Q: How does a small binder grip a site where nonpolar side chains lie among glycines, polar groups and exposed backbone?

A: It has to cover greasy surface while satisfying the polar groups it buries. Here that site belongs to a DUF2141 domain-containing protein from Alteromonadales. Every structure and every effect on binding comes from computational prediction, not measurement.

Q: The target is: MNSTTLLFATITSLLLTTTTYAGEVEFNIDGVNDDSSKLYVQIFKGEENYQNGNAESATITKAKNGKASISFKNLDKGDYALRFFHDQNNNGKLETNLFGMPVEGYGFSNNAKPNFGPVSYQQIKFSVSDDVSKVVNESTVIY

The starting 65-residue minibinder, our first incumbent, is: NKELIKILKIIVKISYKWSIFAAGLNGPVNPSGKEKKEFLKEFKEEKERLKKIYEKKLKELDKLE

Structure prediction before any mutation:
């Protein structure tokens, strides 16, 4: 009836690790008219990078049942923008008409829609902040 | 006629904006290091090339006015 109290000196990590906060953006695309062809998705930090085509990260994916969900992780706080196109003929390029307008599916963060020209950065920007670990954004494909 | 030329100029300006947009979308997926530097340089040069083409189109429309 003697319980030997095994004092496990649990070496609780006394490392005072400062967790570096890294934001996550989830981008949910719907209305994809064909699951067999690729979506090219890019995320940009800030307007200058967006205008210069300097993506923070990018990915290629396919829809399932007309929907795709993409995650970008390890993002610092700041303003971001998302854009994508649907490469319906799988040639790796955005097809355009004689006026330079896309003839394949495309879209932007904030479900922004062009009027005459392409959307502005102000229409598509969104924030990743220190106090929110995950930001969800959405877009319905424009054909 | 002046109104038709005005409309065509607007179309040219909108087409320019779309062409810049499309050129940016056709960049490489997740390039790093040297590939990214080359893409950024090439895209900057392509934007200048497109600017010159569309300015020429606008000048030709000016001649028809």
């Amino acid at each position: 009836m003697n319980s030997t109290t095994l004092l496990f000196a649990t070496i609780t990590s006394l490392l005072l690790t400062t967790t570096t906060y890294a934001g996550e953006v989830e981008f949910n695309i719907d209305g994809v008219n064909d699951d067999s062809s690729k979506l090219y998705v890019q995320i940009f930090k800030g307007e200058e990078n967006y205008q210069n085509g300097n993506a923070e990260s990018a990915t290629i994916t396919k829809a399932k049942n007309g929907k795709a969900s993409i995650s970008f992780k390890n993002l610092d706080k700041g303003d971001y923008a998302l854009r994508f196109f649907h490469d319906q003929n799988n040639n790796g390029k955005l097809e355009t008409n004689l006026f330079g307008m896309p003839v394949e599916g495309y879209g932007f963060s904030n479900n922004a829609k062009p009027n005459f020209g392409p959307v502005s950065y102000q229409q598509i920007k969104f924030s990743v902040s220190d106090d929110v670990s995950k930001v969800v954004n959405e877009s319905t494909v424009i054909y | 006629n002046k109104e038709l030329i005005k409309i065509l100029k607007i179309i040219v300006k909108i087409s320019y904006k779309w062409s810049i947009f499309a050129a940016g979308l056709n960049g490489p997926v997740n390039p790093s290091g040297k590939e990214k530097k080359e893409f950024l340089k090439e895209f900057k040069e392509e934007k200048e090339r497109l600017k010159k083409i569309y300015e020429k189109k606008l000048k030709e429309l000016d001649k028809l006015e």

If I introduce W18M, V29L and K36L into the binder, does binding go down?

A: Yes, predicted binding drops sharply. In the incumbent's first helix, Trp18 lies against target Met101, Pro102, Tyr106 and Pro118 and hydrogen-bonds to the Phe116 backbone. Loop residue Val29 touches target Tyr40 and Ile60, while Lys36, in the second helix, bonds to target Asn54 and Ala55. The mutant cannot be placed reliably, and no single replacement can be blamed.

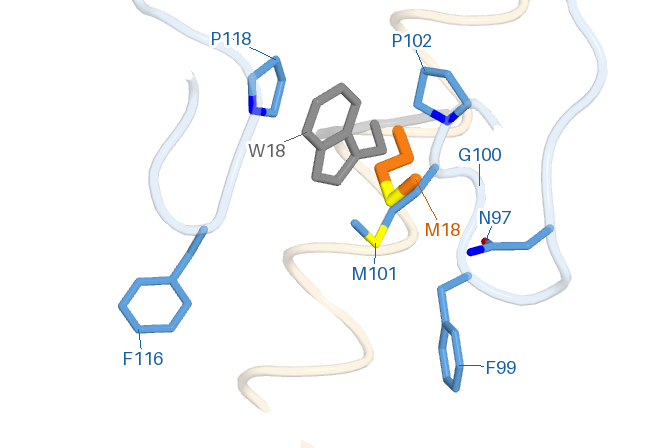
W18M overlaid on the incumbent's pose near target Met101, Pro102 and Phe116, with the old side chain gray, the new orange and target residues blue. In every panel, a dashed line is a polar contact in that particular model; the text goes by what most predictions agree on, which may be fewer bonds.

Q: Does the F21D, L40F mutant lose or gain affinity?

A: It loses predicted affinity, and its position is uncertain. Binder Phe21 normally meets target Pro102, Phe108 and Pro118, a nonpolar patch that probably suits a carboxylate poorly. Changing Leu40, which rests on target Asn54, may also contribute.

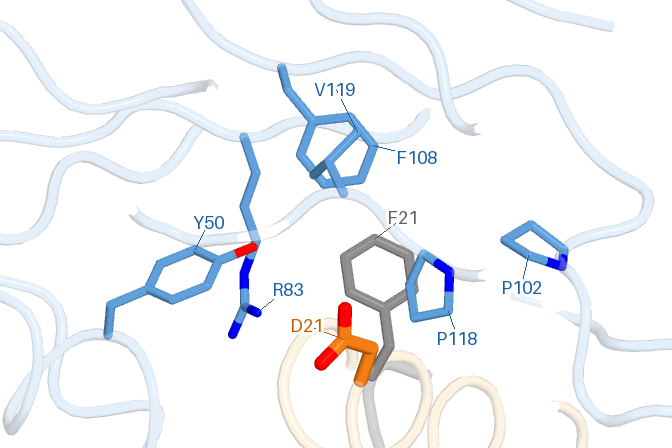
F21D beside target Pro102, Phe108 and Pro118.

Q: Do W18D and N30H weaken the binder's hold?

A: Yes, the modelled hold is far weaker, with no dependable pose. Aspartate puts a charge where the indole covered nonpolar surface, and histidine may disrupt Asn30's hydrogen bond to the backbone of target Ala58.

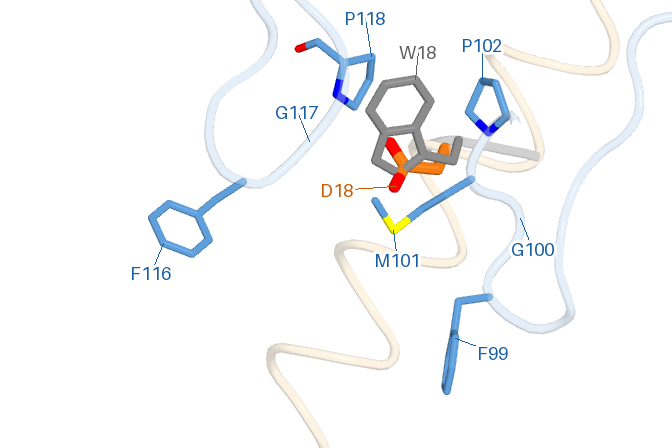
W18D beside target Met101, Pro102 and Pro118.

Q: What is the net effect of F21K with L40S?

A: A large predicted loss. No clear arrangement emerges, but lysine presumably substitutes poorly for a ring against target Phe108, and serine offers target Asn54 less surface than leucine.

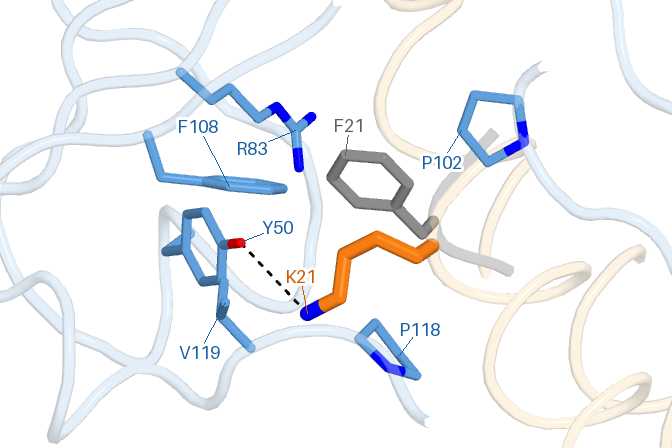
F21K near target Arg83, Phe108 and Pro118.

Q: Should I prioritize F39R with F43Y?

A: Yes, predicted binding rises, making this the incumbent. Both phenylalanines touched target Gly53. Arg39 has no lasting contact, Tyr43 stays against target Asn52, and the binder's Val29 backbone gains a hydrogen bond to target Gln42. More polar side chains may suit this polar edge, though their effects cannot be separated.

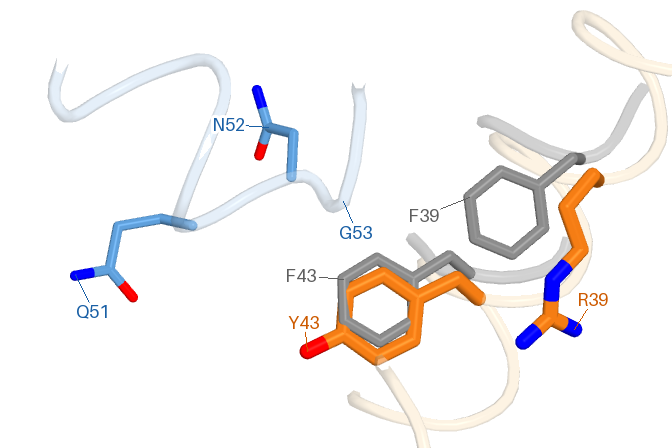
F43Y and F39R by target Gln51, Asn52 and Gly53.

Q: If I add K17E and R39W, does binding go down?

A: No, it is predicted to go up, and both carry forward. Glu17 touches target Pro118 as lysine did, while Trp39 hydrogen-bonds to the target's Gly53 backbone, as its indole NH allows. Elsewhere, binder Asn26 reaches target Lys93 and Asn30 bonds to target Ala58, while binder Ile11, Val29 and Lys36 give up contacts.

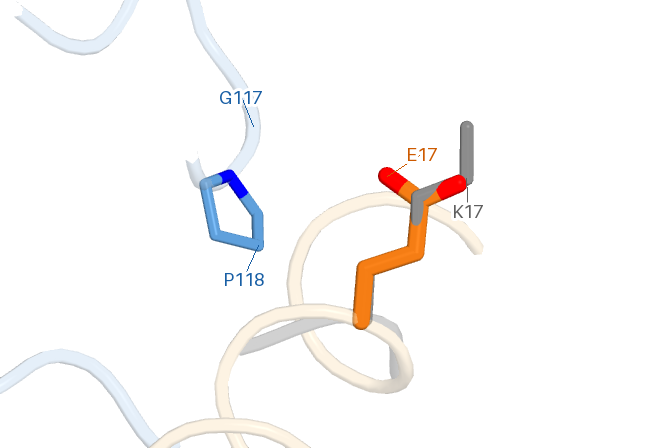
K17E beside target Gly117 and Pro118.

Q: Do F21W and G24E loosen the grip?

A: Yes, greatly in the prediction, which finds no trustworthy pose. Tryptophan may be too bulky for Phe21's patch. The backbone of binder Gly24 bonds to target Arg83, and a side chain might obstruct that close approach.

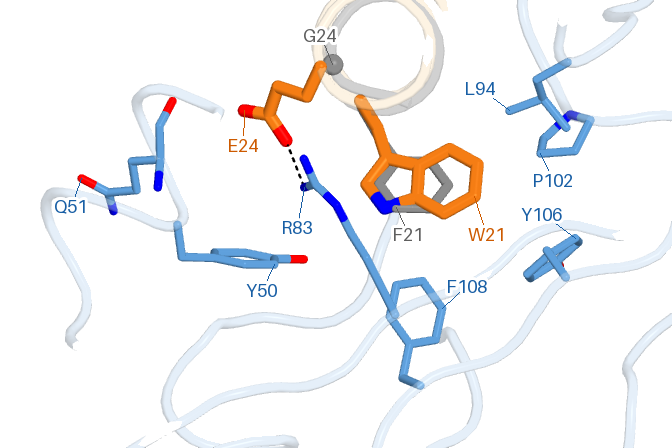
F21W and G24E near target Arg83, Leu94 and Phe108.

Q: What is the net effect of W18I with Y43N?

A: A large computed loss, leaving the placement unresolved. Branched isoleucine probably cannot match Trp18's broad face, and asparagine removes the ring lying against target Asn52 and Gly53.

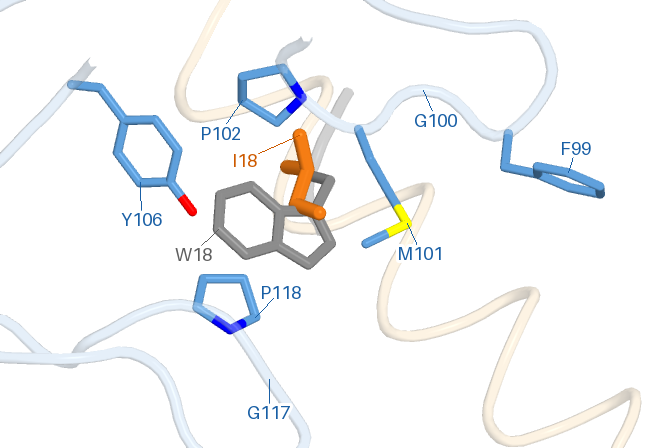
W18I near target Pro102, Tyr106 and Pro118.

Q: Does F21D with K47I gain or lose affinity?

A: It loses a great deal of predicted affinity. Asp21 keeps target Pro118 but leaves Pro102 and Phe108. Lys47 bonded to the backbone of target Gln51, a residue Ile47 only grazes. New contacts from binder Ile11, Trp18 and Leu25 apparently do not compensate.

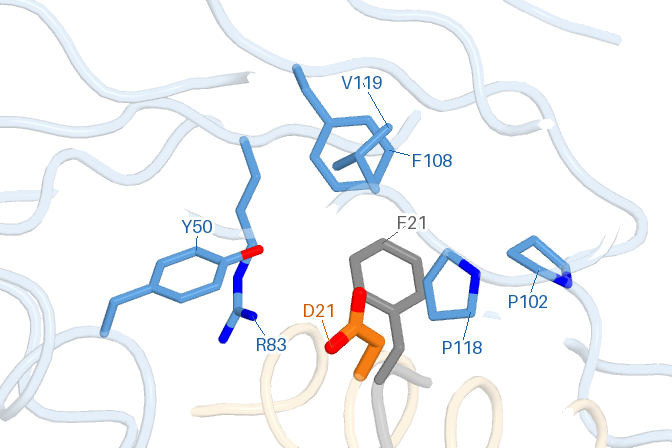
F21D near target Pro102, Phe108 and Pro118.

Q: Should I prioritize the E17L, W39F, Y43F mutant?

A: No, expected binding falls steeply. Leu17 and Phe43 keep their predecessors' contacts, but Phe39 merely rests on target Gly53, unable to donate tryptophan's hydrogen bond. That may matter, although binder Lys36 and Lys47 gain bonds, so the contacts do not fully explain the drop.

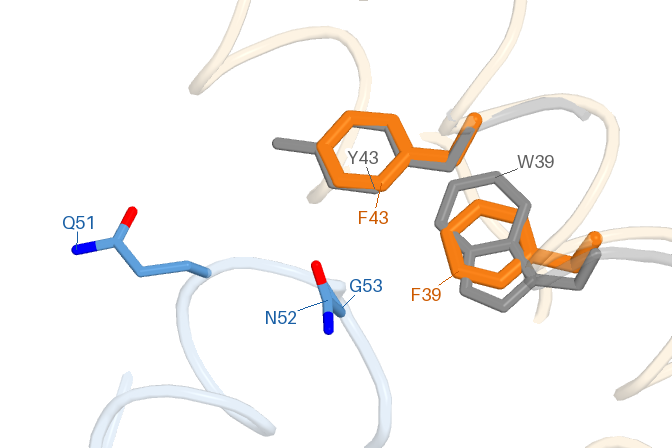
Y43F and W39F by target Gln51, Asn52 and Gly53.

Q: If I introduce E17W and F21Y, does binding go down?

A: Yes, predicted binding drops a long way. Both residues still touch target Pro118, and Tyr21 keeps target Phe108 but loses Pro102. Its hydroxyl may fit poorly there, though Trp17 could share responsibility.

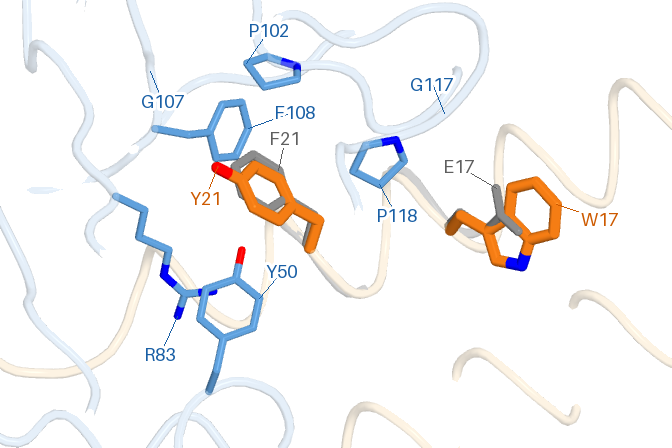
F21Y and E17W near target Pro102, Phe108 and Pro118.

Q: Does the A22D, G27A, N30G mutant lose or gain affinity?

A: It loses heavily in the prediction. Asp22 presses on target Thr96, which alanine only brushed, and Ala27 adds little contact. Gly30 lets go of target Ala58, binder Asn26 loses target Lys93 and Leu94, and Phe21 leaves target Pro102. The lost bonds to the target's backbone are a plausible cause.

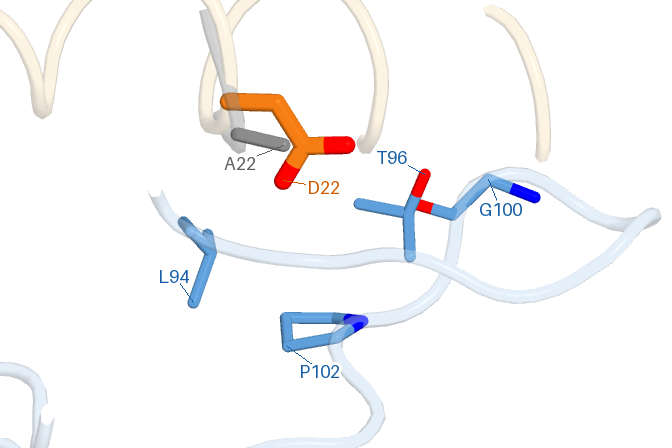
A22D beside target Leu94, Thr96 and Gly100.

Q: Do S15F and W18V reduce the hold?

A: Yes, the computed hold is much reduced, and no convincing complex appears. Phenylalanine lacks the hydroxyl of Ser15, which bonds to the target's Phe99 backbone, and valine is probably too small to replace Trp18.

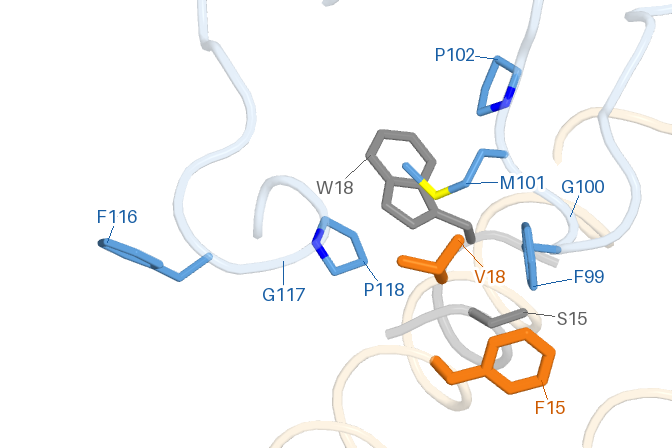
W18V and S15F near target Phe99, Met101 and Phe116.

Q: What is the net effect of W18F, L25S and V29I?

A: Essentially none is predicted, so the incumbent stays. Phe18 keeps tryptophan's packing without its bond to target Phe116, suggesting that the aromatic face matters more. Ser25 loses target Arg83 and Ile29 loses target Tyr40, while binder Phe21 picks up target Arg83, Leu94 and Tyr106, perhaps compensating.

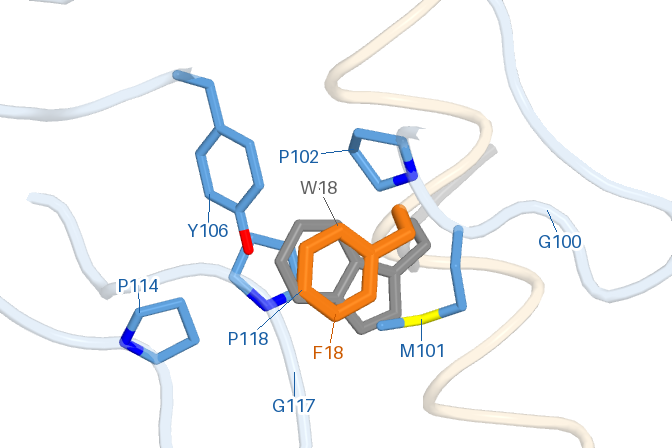
W18F near target Pro102, Tyr106 and Pro114.

Q: Should I prioritize I20V, L25M and E46I together?

A: Yes, modelled binding rises, and this mutant becomes the incumbent. Met25 keeps leucine's contacts with target Arg83, Phe85 and Leu94 and adds Phe84, plausibly through its longer, flexible chain. Binder positions 20 and 46 make no consistent contact before or after, but indirect contributions remain possible.

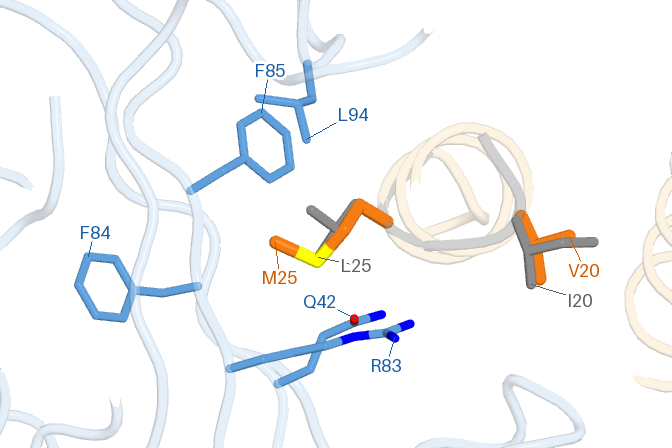
L25M and I20V with target Arg83, Phe84, Phe85 and Leu94.

Q: If I introduce M25L, N30G and K34E, does binding go down?

A: Yes, it is predicted to drop sharply. Leu25 gives up target Phe84, and Gly30 scarcely reaches target Ala58, losing the hydrogen bond. Binder position 34 has no stable contact either way, and gains at binder Val29 and Lys36 seem insufficient.

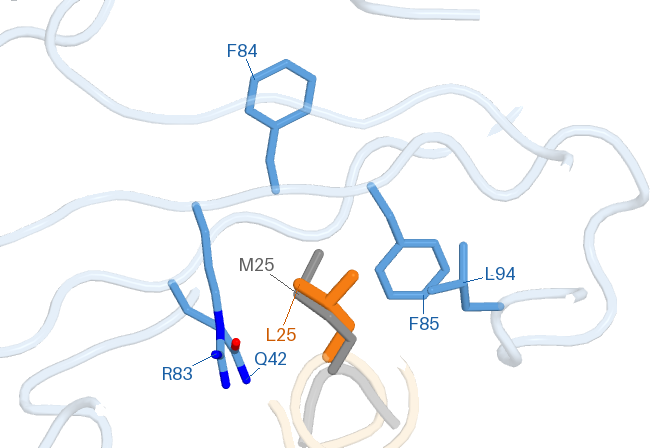
M25L beside target Arg83, Phe84, Phe85 and Leu94.

Q: Which design comes out best overall?

A: The one carrying K17E, I20V, L25M, F39W, F43Y and E46I. Its predicted binding is far better than the start's, and its interface is confidently modelled.

Its sequence is: NKELIKILKIIVKISYEWSVFAAGMNGPVNPSGKEKKEWLKEYKEIKERLKKIYEKKLKELDKLE

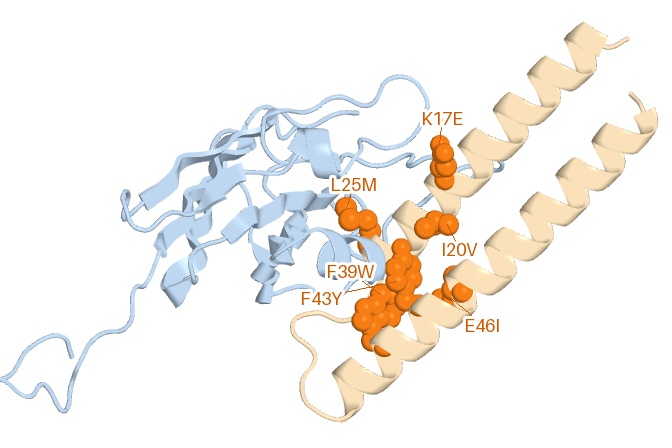
The final complex, with the target pale blue, the binder pale orange and side chains that differ from the start as orange spheres.

Q: What does this target want from a binder?

A: The predictions favor an aromatic core on the first helix: tryptophan, or possibly phenylalanine, at 18 against the target's proline-rich loops, and phenylalanine at 21 against target Phe108 and Pro118. A flexible nonpolar residue such as Met25 suits the surface around target Phe84 and Phe85.

Around that core, they favor hydrogen bonds to the target's backbone from Ser15, Asn26, Asn30, Trp39 and Lys47, with Gly24 close to target Arg83 and Tyr43 along the polar edge. They disfavor nonaromatic residues at 18, charges or larger rings at 21, and glycine at 30. Every mutant combines replacements, so each of these preferences remains an inference.